# Design review: an antibody Fv against the nitrite reductase (NADH) small subunit

Target, the nitrite reductase (NADH) small subunit from Pseudomonadota: MGGRLSNSGVCALVNGKQVAVFRLDDDSLYALDNRDPFSRANVLARGIVGDVKGERVVASPVYKHHFSLASGACVEDPAVQLKVYPVRVEGHTVWVGNGS

Starting Fv: VH: QVQLVQSGAEVKKPGASVKVSCKASGYDDDYYSMNWMRQAPGQGLEWMGWIQANSDVTKYADKFQGRVTFTLDTSISTAYMELSRLRSDDTAVYYCARWEVLRRVLRVYWGQGTLVTVSS VL: DVVMTQSPLSLPVTLGQPASISCRSSQSLVNSNGDTKLHWYLQKPGQSPQLLIYKASNRASGVPDRFSGSGSGTDFTLKISRVEAEDVGVYYCMQTFQLPFTFGQGTKLEIK

The predicted pose of the binder on its target:
Amino acid sequence: MGGRLSNSGVCALVNGKQVAVFRLDDDSLYALDNRDPFSRANVLARGIVGDVKGERVVASPVYKHHFSLASGACVEDPAVQLKVYPVRVEGHTVWVGNGS
Amino acid sequence: QVQLVQSGAEVKKPGASVKVSCKASGYDDDYYSMNWMRQAPGQGLEWMGWIQANSDVTKYADKFQGRVTFTLDTSISTAYMELSRLRSDDTAVYYCARWEVLRRVLRVYWGQGTLVTVSS
Amino acid sequence: DVVMTQSPLSLPVTLGQPASISCRSSQSLVNSNGDTKLHWYLQKPGQSPQLLIYKASNRASGVPDRFSGSGSGTDFTLKISRVEAEDVGVYYCMQTFQLPFTFGQGTKLEIK
């Protein structure tokens, strides 16, 4: 899935919370909170996917904070970590778990 | 403006557990980390870990891993720190500190501290 | 772990005179976005700590402008231009660059 690392994920609603879902070039899936904790805006699905020292991240479009797609940890602020959600694809459908 | 009020002093025997509460009042935001520190008598500050308010994700310093648990009850705006298998060198003042970052400005609010004395 | 080393550990100062406190980290505290994750606290006698300076040089809300912070990388300084009686206490530097967060040993400021 080359090129799918680029500029956007999709947003889903899971138990009333917005969840950003990303599919990467190796077909791996990640889901985390859509709300950027530094701006309080629901924008992470519009963030840029990248890599920091082998860790796949999304950069928030507001203040450019980077969040690990696997863990939700903020690269720039170790006091901040987003909730991440289990996610998988079956056929044409993406399934997002309730988190934990 | 947030104020943090902690539960009162406790005296415990070695091997017991203690649970310290930290209640927030005033303006409240669900995007913060609650940090826990301790300070042994006449000593400096030591970071124990944090809990994220909106996700309940926890991080513990390795020294406390397996003995400490942080929880948060958002319905009453109260954080808890429970430390088990207490020993005499756990005697300290325990602080909660709420860390908020908005638009790159850091605000930190501290509780008043809770003295935990561990003695036989 | 990042080791934070303060000097001096004891600082007697004449009222109205300047004071300077040094903090050194065992590694750079500058993160990828250019922020320096070094903060200063004051713990007045019998009180909990209060934030003075965040990100090396930014005064927290309500902190008088006689307090200033400087430095980048591994060497940091807190300065008080004119010490007042209310400035007595123990000053701590703290890094939040990586887990675990760590503090300096503290500098006890006293009026001579």

The starting Fv covers two target loops. The first, R35 to R40, meets heavy CDR1 and CDR3. The second, E76 to K83, meets heavy CDR2 and the light chain, often through backbone hydrogen bonds.

Binder residues are marked heavy or light and numbered sequentially along each chain; unmarked residues belong to the target. All structures and outcomes here are computed, not measured. Each variant is compared with its parent sequence, the best design up to that point.

## 1. Heavy W50G

Heavy W50 lies against P78 and A79 and hydrogen-bonds to the P78 backbone. Glycine here is predicted to be detrimental to binding. It has no steady contact, and heavy Q52 loses its bond to A79. A new bond from heavy K59 to Q81 apparently cannot replace the ring.

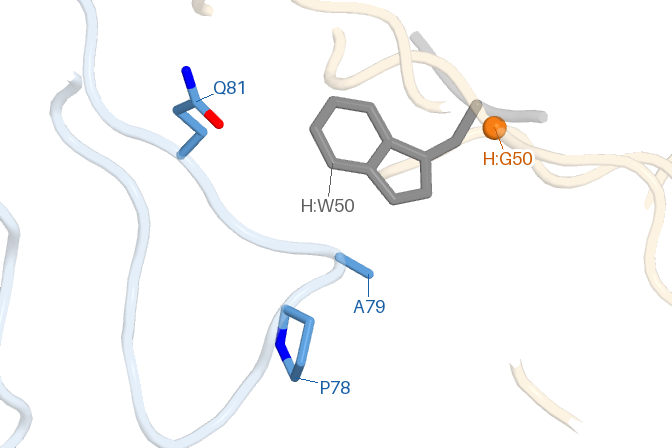
Heavy W50G, with the old side chain gray, the new residue orange, and target P78, A79 and Q81 blue. Throughout, dashed lines are the polar contacts of just the one model drawn; some don't hold up in repeat predictions, and the text doesn't count them.

## 2. Light S32F + light L99M

Light S32 grazes V75 and E76, while light L99 rests on P78. The pair likely binds on par with the parent sequence and is not kept. Phenylalanine covers V52, H66, V75 and E76, but methionine only brushes P78, so a gain and a loss may cancel.

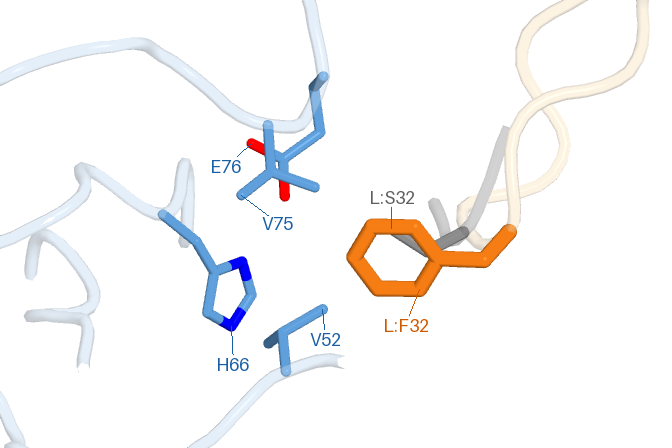
Light S32F with target V52, H66, V75 and E76.

## 3. Heavy V101D

Heavy V101 sits against F38 and makes a backbone hydrogen bond with R40. Against the parent sequence, aspartate is computed to be better, and it is carried forward. It still touches F38 but lies near the like-charged D77, so the contacts do not explain the gain.

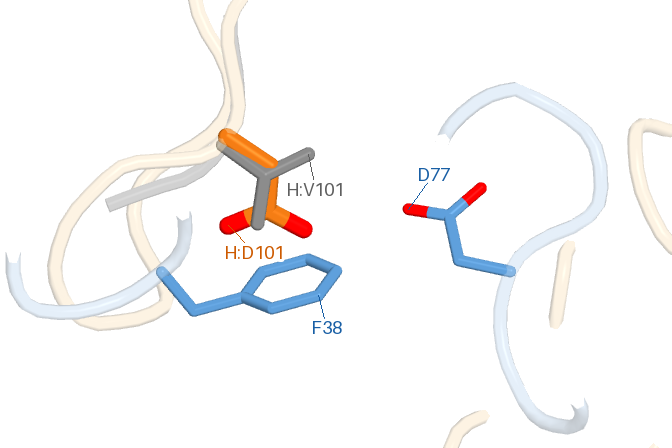
Heavy V101D with target F38 and D77.

## 4. Heavy W99P

Heavy W99, in CDR3, only skims A79. For binding, proline is predicted to be harmful. It has no lasting contact; heavy D101 leaves F38, and heavy L102 picks up P37, F38 and V80. Proline's backbone constraint probably reshapes the loop.

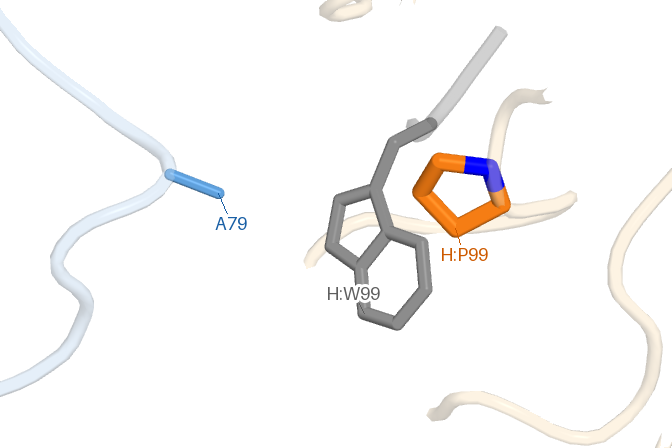
Heavy W99P with target A79.

## 5. Heavy W50Y

In this parent sequence, heavy W50 bonds to the P78 backbone and touches A79. Tyrosine is expected to make the binder less potent. It preserves both contacts, but heavy Q52 again loses its bond to A79. The larger indole may better support the surrounding interface.

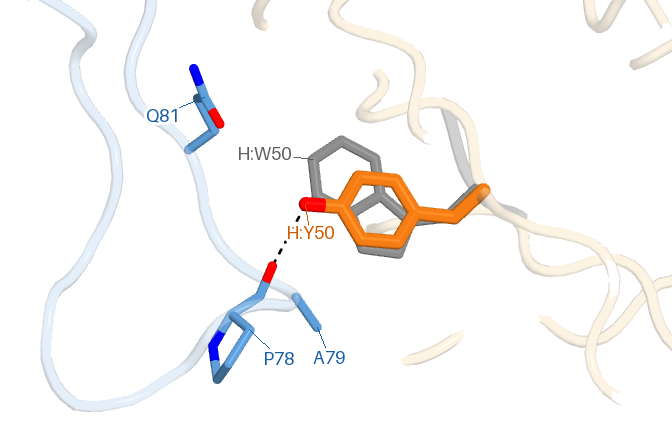
Heavy W50Y with target P78, A79 and Q81.

## 6. Heavy S55P + heavy R103N + light N31D + light L99Y

Heavy S55 touches K83, heavy R103 pairs backbones with F38, light N31 bonds to the E76 backbone, and light L99 rests on P78. The variant shows a predicted loss of affinity.

Proline contacts Q81 through K83, heavy N103 adds a bond to Y63, and light Y99 bonds to the P78 backbone. However, light D31, heavy W50 and heavy Q52 lose backbone bonds to E76, P78 and A79, respectively. These losses may dominate, though no single mutation can be blamed.

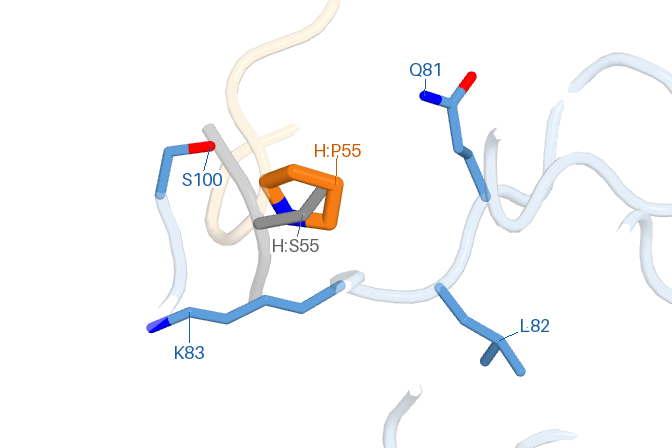
Heavy S55P with target Q81, L82, K83 and S100.

## 7. Heavy Y31F + heavy Q52R + heavy W99Y + light K37A

Heavy Y31 lies against R35, P37 and R40, heavy Q52 bonds to the A79 and Q81 backbones, and heavy W99 skims A79. Light K37 bonds to the E76 backbone and forms a salt bridge with D77. Together, the mutations are predicted to be neutral and are not kept.

Phenylalanine preserves the packing, arginine retains the A79 bond, and tyrosine settles onto A79. Alanine gives up the lysine's contacts, perhaps offset by a new bond from light S32 to E76.

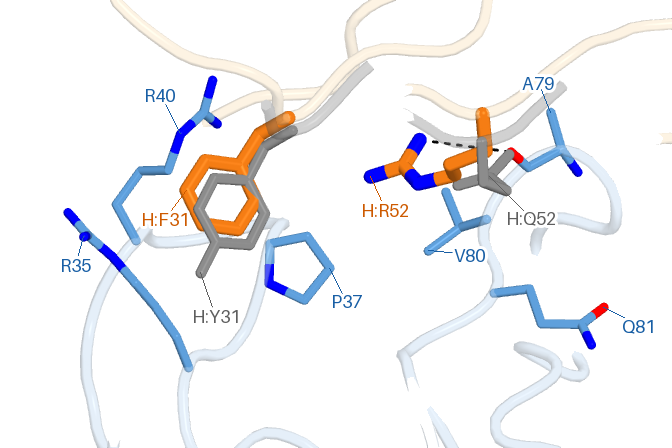
Heavy Y31F + heavy Q52R with target R35, P37, R40 and A79 through Q81.

## 8. Heavy Q52N + light S32Y

Heavy Q52 bonds to the A79 and Q81 backbones and touches V80, while light S32 grazes E76. This pair likely makes a better binder, and both mutations join the parent sequence.

Asparagine only brushes A79 and Q81, while tyrosine reaches V52. Heavy D29 gains a salt bridge with R35, and heavy Y31 trades R40 for D33 and L82. The shorter amide may let the heavy chain reseat, but neither mutation is tested alone.

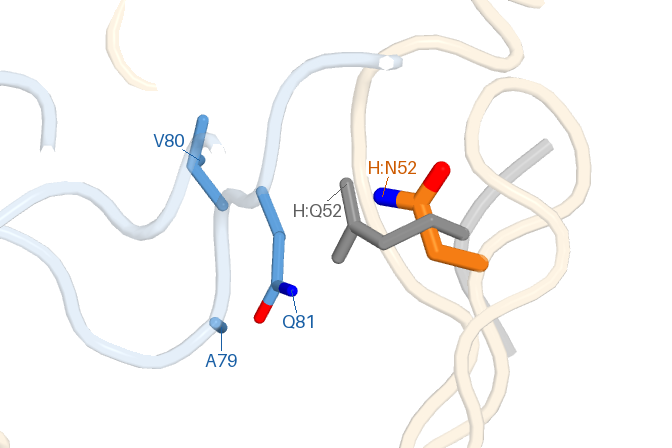
Heavy Q52N with target A79, V80 and Q81.

## 9. Heavy N54W + heavy S55L + heavy R104W + light Y32N

Heavy N54 bonds to K17 and D33, and heavy S55 to the Q81 backbone. Heavy R104 touches Y63, and light Y32 touches V52. Against the parent sequence, the variant is computed to be far worse. It cannot be placed reliably on the target, so its contacts are unknown. Swapping two small polar CDR2 residues for bulky hydrophobic ones is a plausible cause.

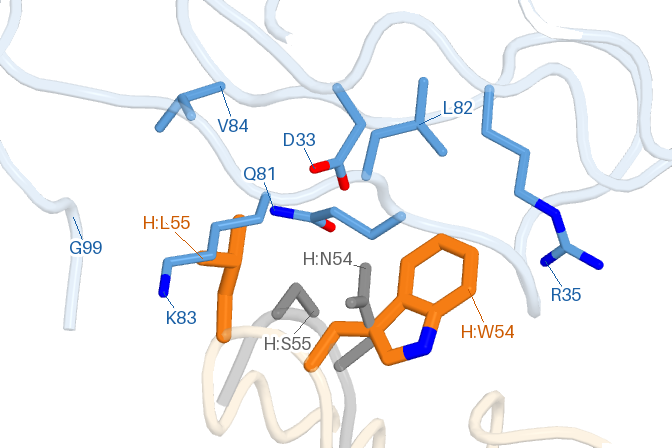
Heavy N54W + heavy S55L, laid onto the earlier design's pose, with target D33, R35 and Q81 through V84.

## 10. Heavy Y32L + heavy N52H + heavy R104G + light Y32S

Heavy Y32 bonds to the P37 backbone and covers P37 and V80, while heavy N52 brushes A79 and Q81. Heavy R104 touches Y63, and light Y32 touches V52. For binding, this set is predicted to be very harmful.

Histidine bonds to the Q81 backbone, but leucine and glycine lose steady contact and serine only grazes E76. Heavy W50 also loses its P78 packing. Removing several packing surfaces at once probably accounts for the drop.

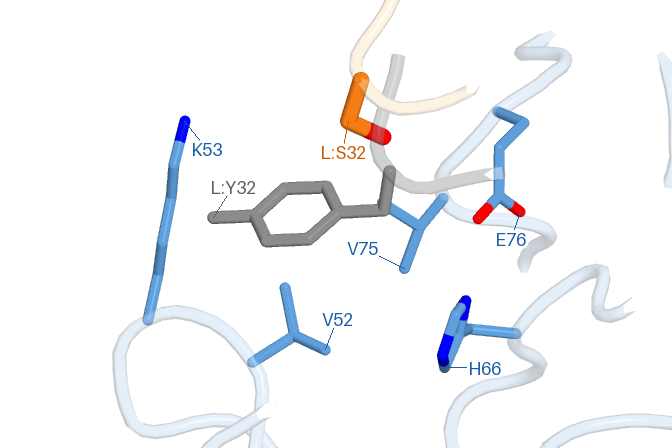
Light Y32S with target V52, K53, H66, V75 and E76.

## 11. Heavy S55W

Heavy S55 bonds to the Q81 backbone and touches K83. Tryptophan is expected to make the binder far less potent. The Fv takes a different pose, with the indole against V52, V57, H66 and V75. The original arrangement probably has no room for the ring.

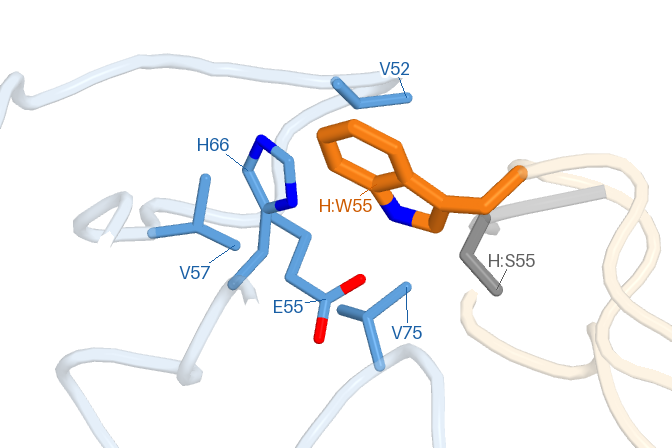
Heavy S55W, with the old binder laid onto the new pose, near target V52, E55, V57, H66 and V75.

## 12. Heavy N35K

Heavy N35, in CDR1, makes only marginal contact with A79. Lysine brings a predicted loss of affinity. Its contact is equally marginal, but heavy Y31 leaves D33 and L82, and heavy Y32 loses its P37 bond. The long, charged side chain may disturb its neighbours.

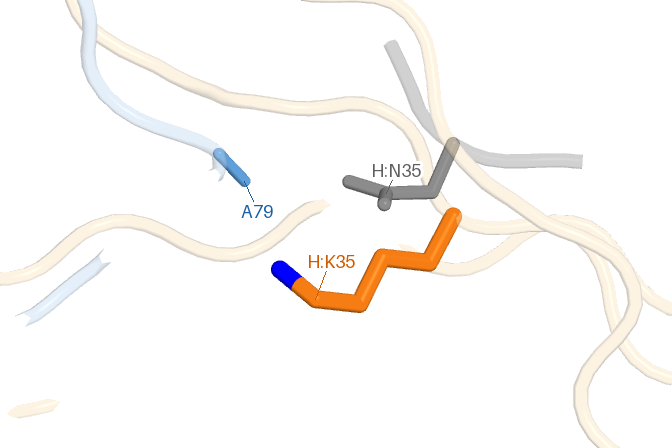
Heavy N35K with target A79.

## 13. Heavy W99V + heavy D101V + heavy L102P + light Y32N

Heavy W99 now rests on A79, heavy D101 on F38, heavy L102 on S39 and R40, and light Y32 on V52. Applied together, the mutations are predicted to benefit binding, and all are carried forward.

Heavy V99 has no steady contact, but the restored heavy V101 covers P37, F38 and V80, and proline meets F38. Light N32 bonds to E76. R35 trades its salt bridge with heavy D29 for one with heavy D30 and bonds to heavy Y31. Compact nonpolar residues may suit the F38 patch in this altered loop, though individual contributions are unresolved.

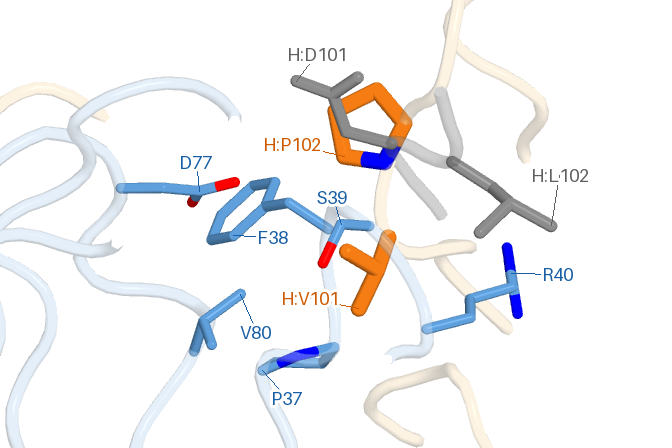
Heavy D101V + heavy L102P with target P37 through R40, D77 and V80.

## 14. Heavy N54S + light N31H + light N32S + light K37L

Heavy N54 grazes K17, R35, Q81 and L82. Light N32 bonds to E76, and light N31 and light K37 to its backbone. The variant is likely a poorer binder than the parent sequence.

Histidine bonds to the V75 backbone instead, light S32 disengages, and leucine and heavy S54 make only faint contact. Light L99 also leaves P78. Dismantling the hydrogen bonds around E76 is a likely contributor.

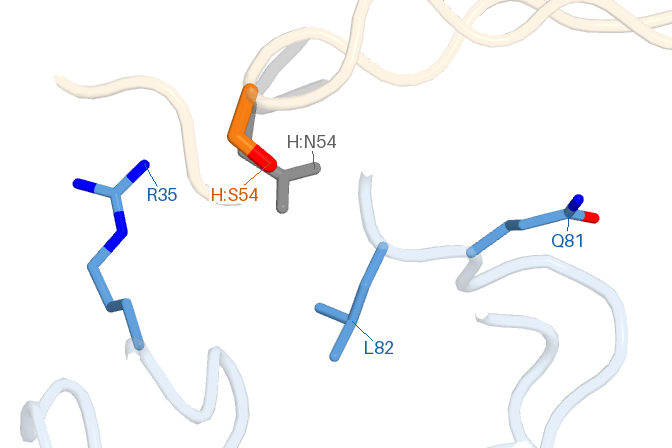
Heavy N54S with target R35, Q81 and L82.

## 15. Heavy S55D

Heavy S55 bonds to the Q81 backbone and fits against L82 and K83. Against the parent sequence, aspartate is computed to be far worse. It keeps only the K83 contact; heavy N52 loses a bond to A79, and heavy D30 its salt bridge with R35. Unlike a hydroxyl, a carboxylate cannot donate a hydrogen bond, which may matter more than any attraction to K83.

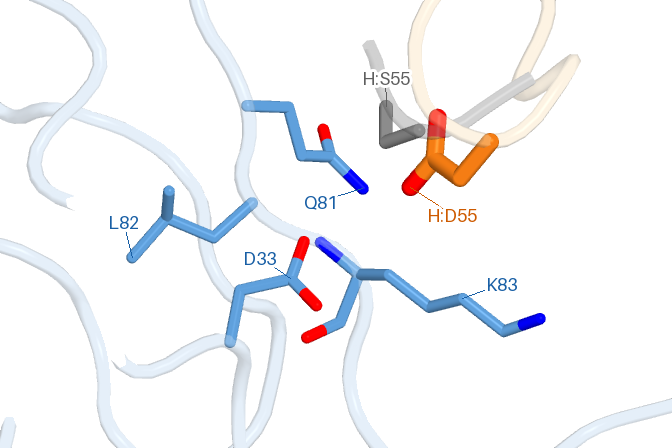
Heavy S55D with target D33, Q81, L82 and K83.

## 16. Light N33Y

Light N33, in CDR1, lies against E76. Tyrosine is expected to make the binder less potent. It keeps that contact and bonds to the Y63 backbone, but light K37 loses its E76 bond. The ring may shift the loop, although the contacts explain the loss only partly.

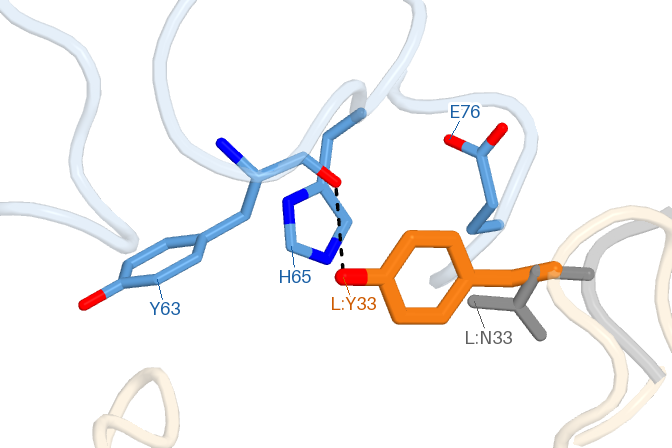
Light N33Y with target Y63, H65 and E76.

## The resulting design

Variant 13 is the best overall: VH: QVQLVQSGAEVKKPGASVKVSCKASGYDDDYYSMNWMRQAPGQGLEWMGWINANSDVTKYADKFQGRVTFTLDTSISTAYMELSRLRSDDTAVYYCARVEVPRRVLRVYWGQGTLVTVSS VL: DVVMTQSPLSLPVTLGQPASISCRSSQSLVNNNGDTKLHWYLQKPGQSPQLLIYKASNRASGVPDRFSGSGSGTDFTLKISRVEAEDVGVYYCMQTFQLPFTFGQGTKLEIK

It differs from the start by heavy Q52N + heavy W99V + heavy L102P + light S32N, with heavy 101 back at valine. It is predicted to bind far better than the starting Fv, through a confidently modelled interface.

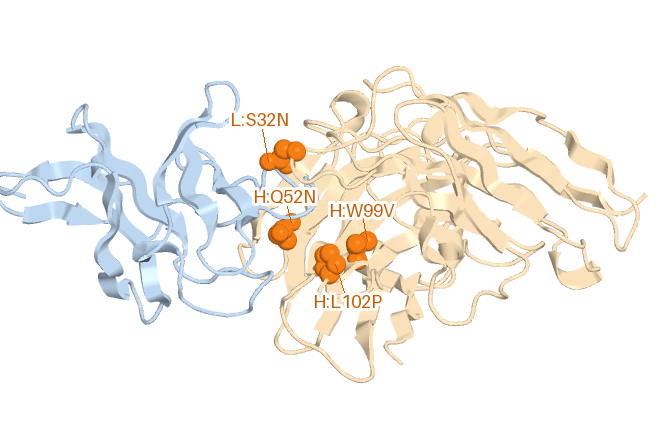
The final complex, with the target pale blue, the binder pale orange, and side chains that differ from the start as orange spheres.

## What this target wants

The predictions favor hydrogen-bond donors along the target backbone from E76 to Q81. The clearest preferences are tryptophan at heavy 50, over P78 and A79, and serine at heavy 55, beside Q81. Heavy N52 adds backbone bonds, while light N31, light N32 and light K37 engage E76, although evidence for these comes only from combined mutations.

On the other loop, the favored design places compact nonpolar residues at heavy 101 and 102 against F38, with an acid at heavy 30 and an aromatic ring at heavy 31 beside R35. The preference at heavy 101 may depend on its neighbours, and heavy 99 need not be large.

The predictions argue against bulk or negative charge at heavy 55, smaller residues at heavy 50, proline at heavy 99, lysine at heavy 35 and tyrosine at light 33. Added contacts alone are a poor guide, because they often displace existing ones.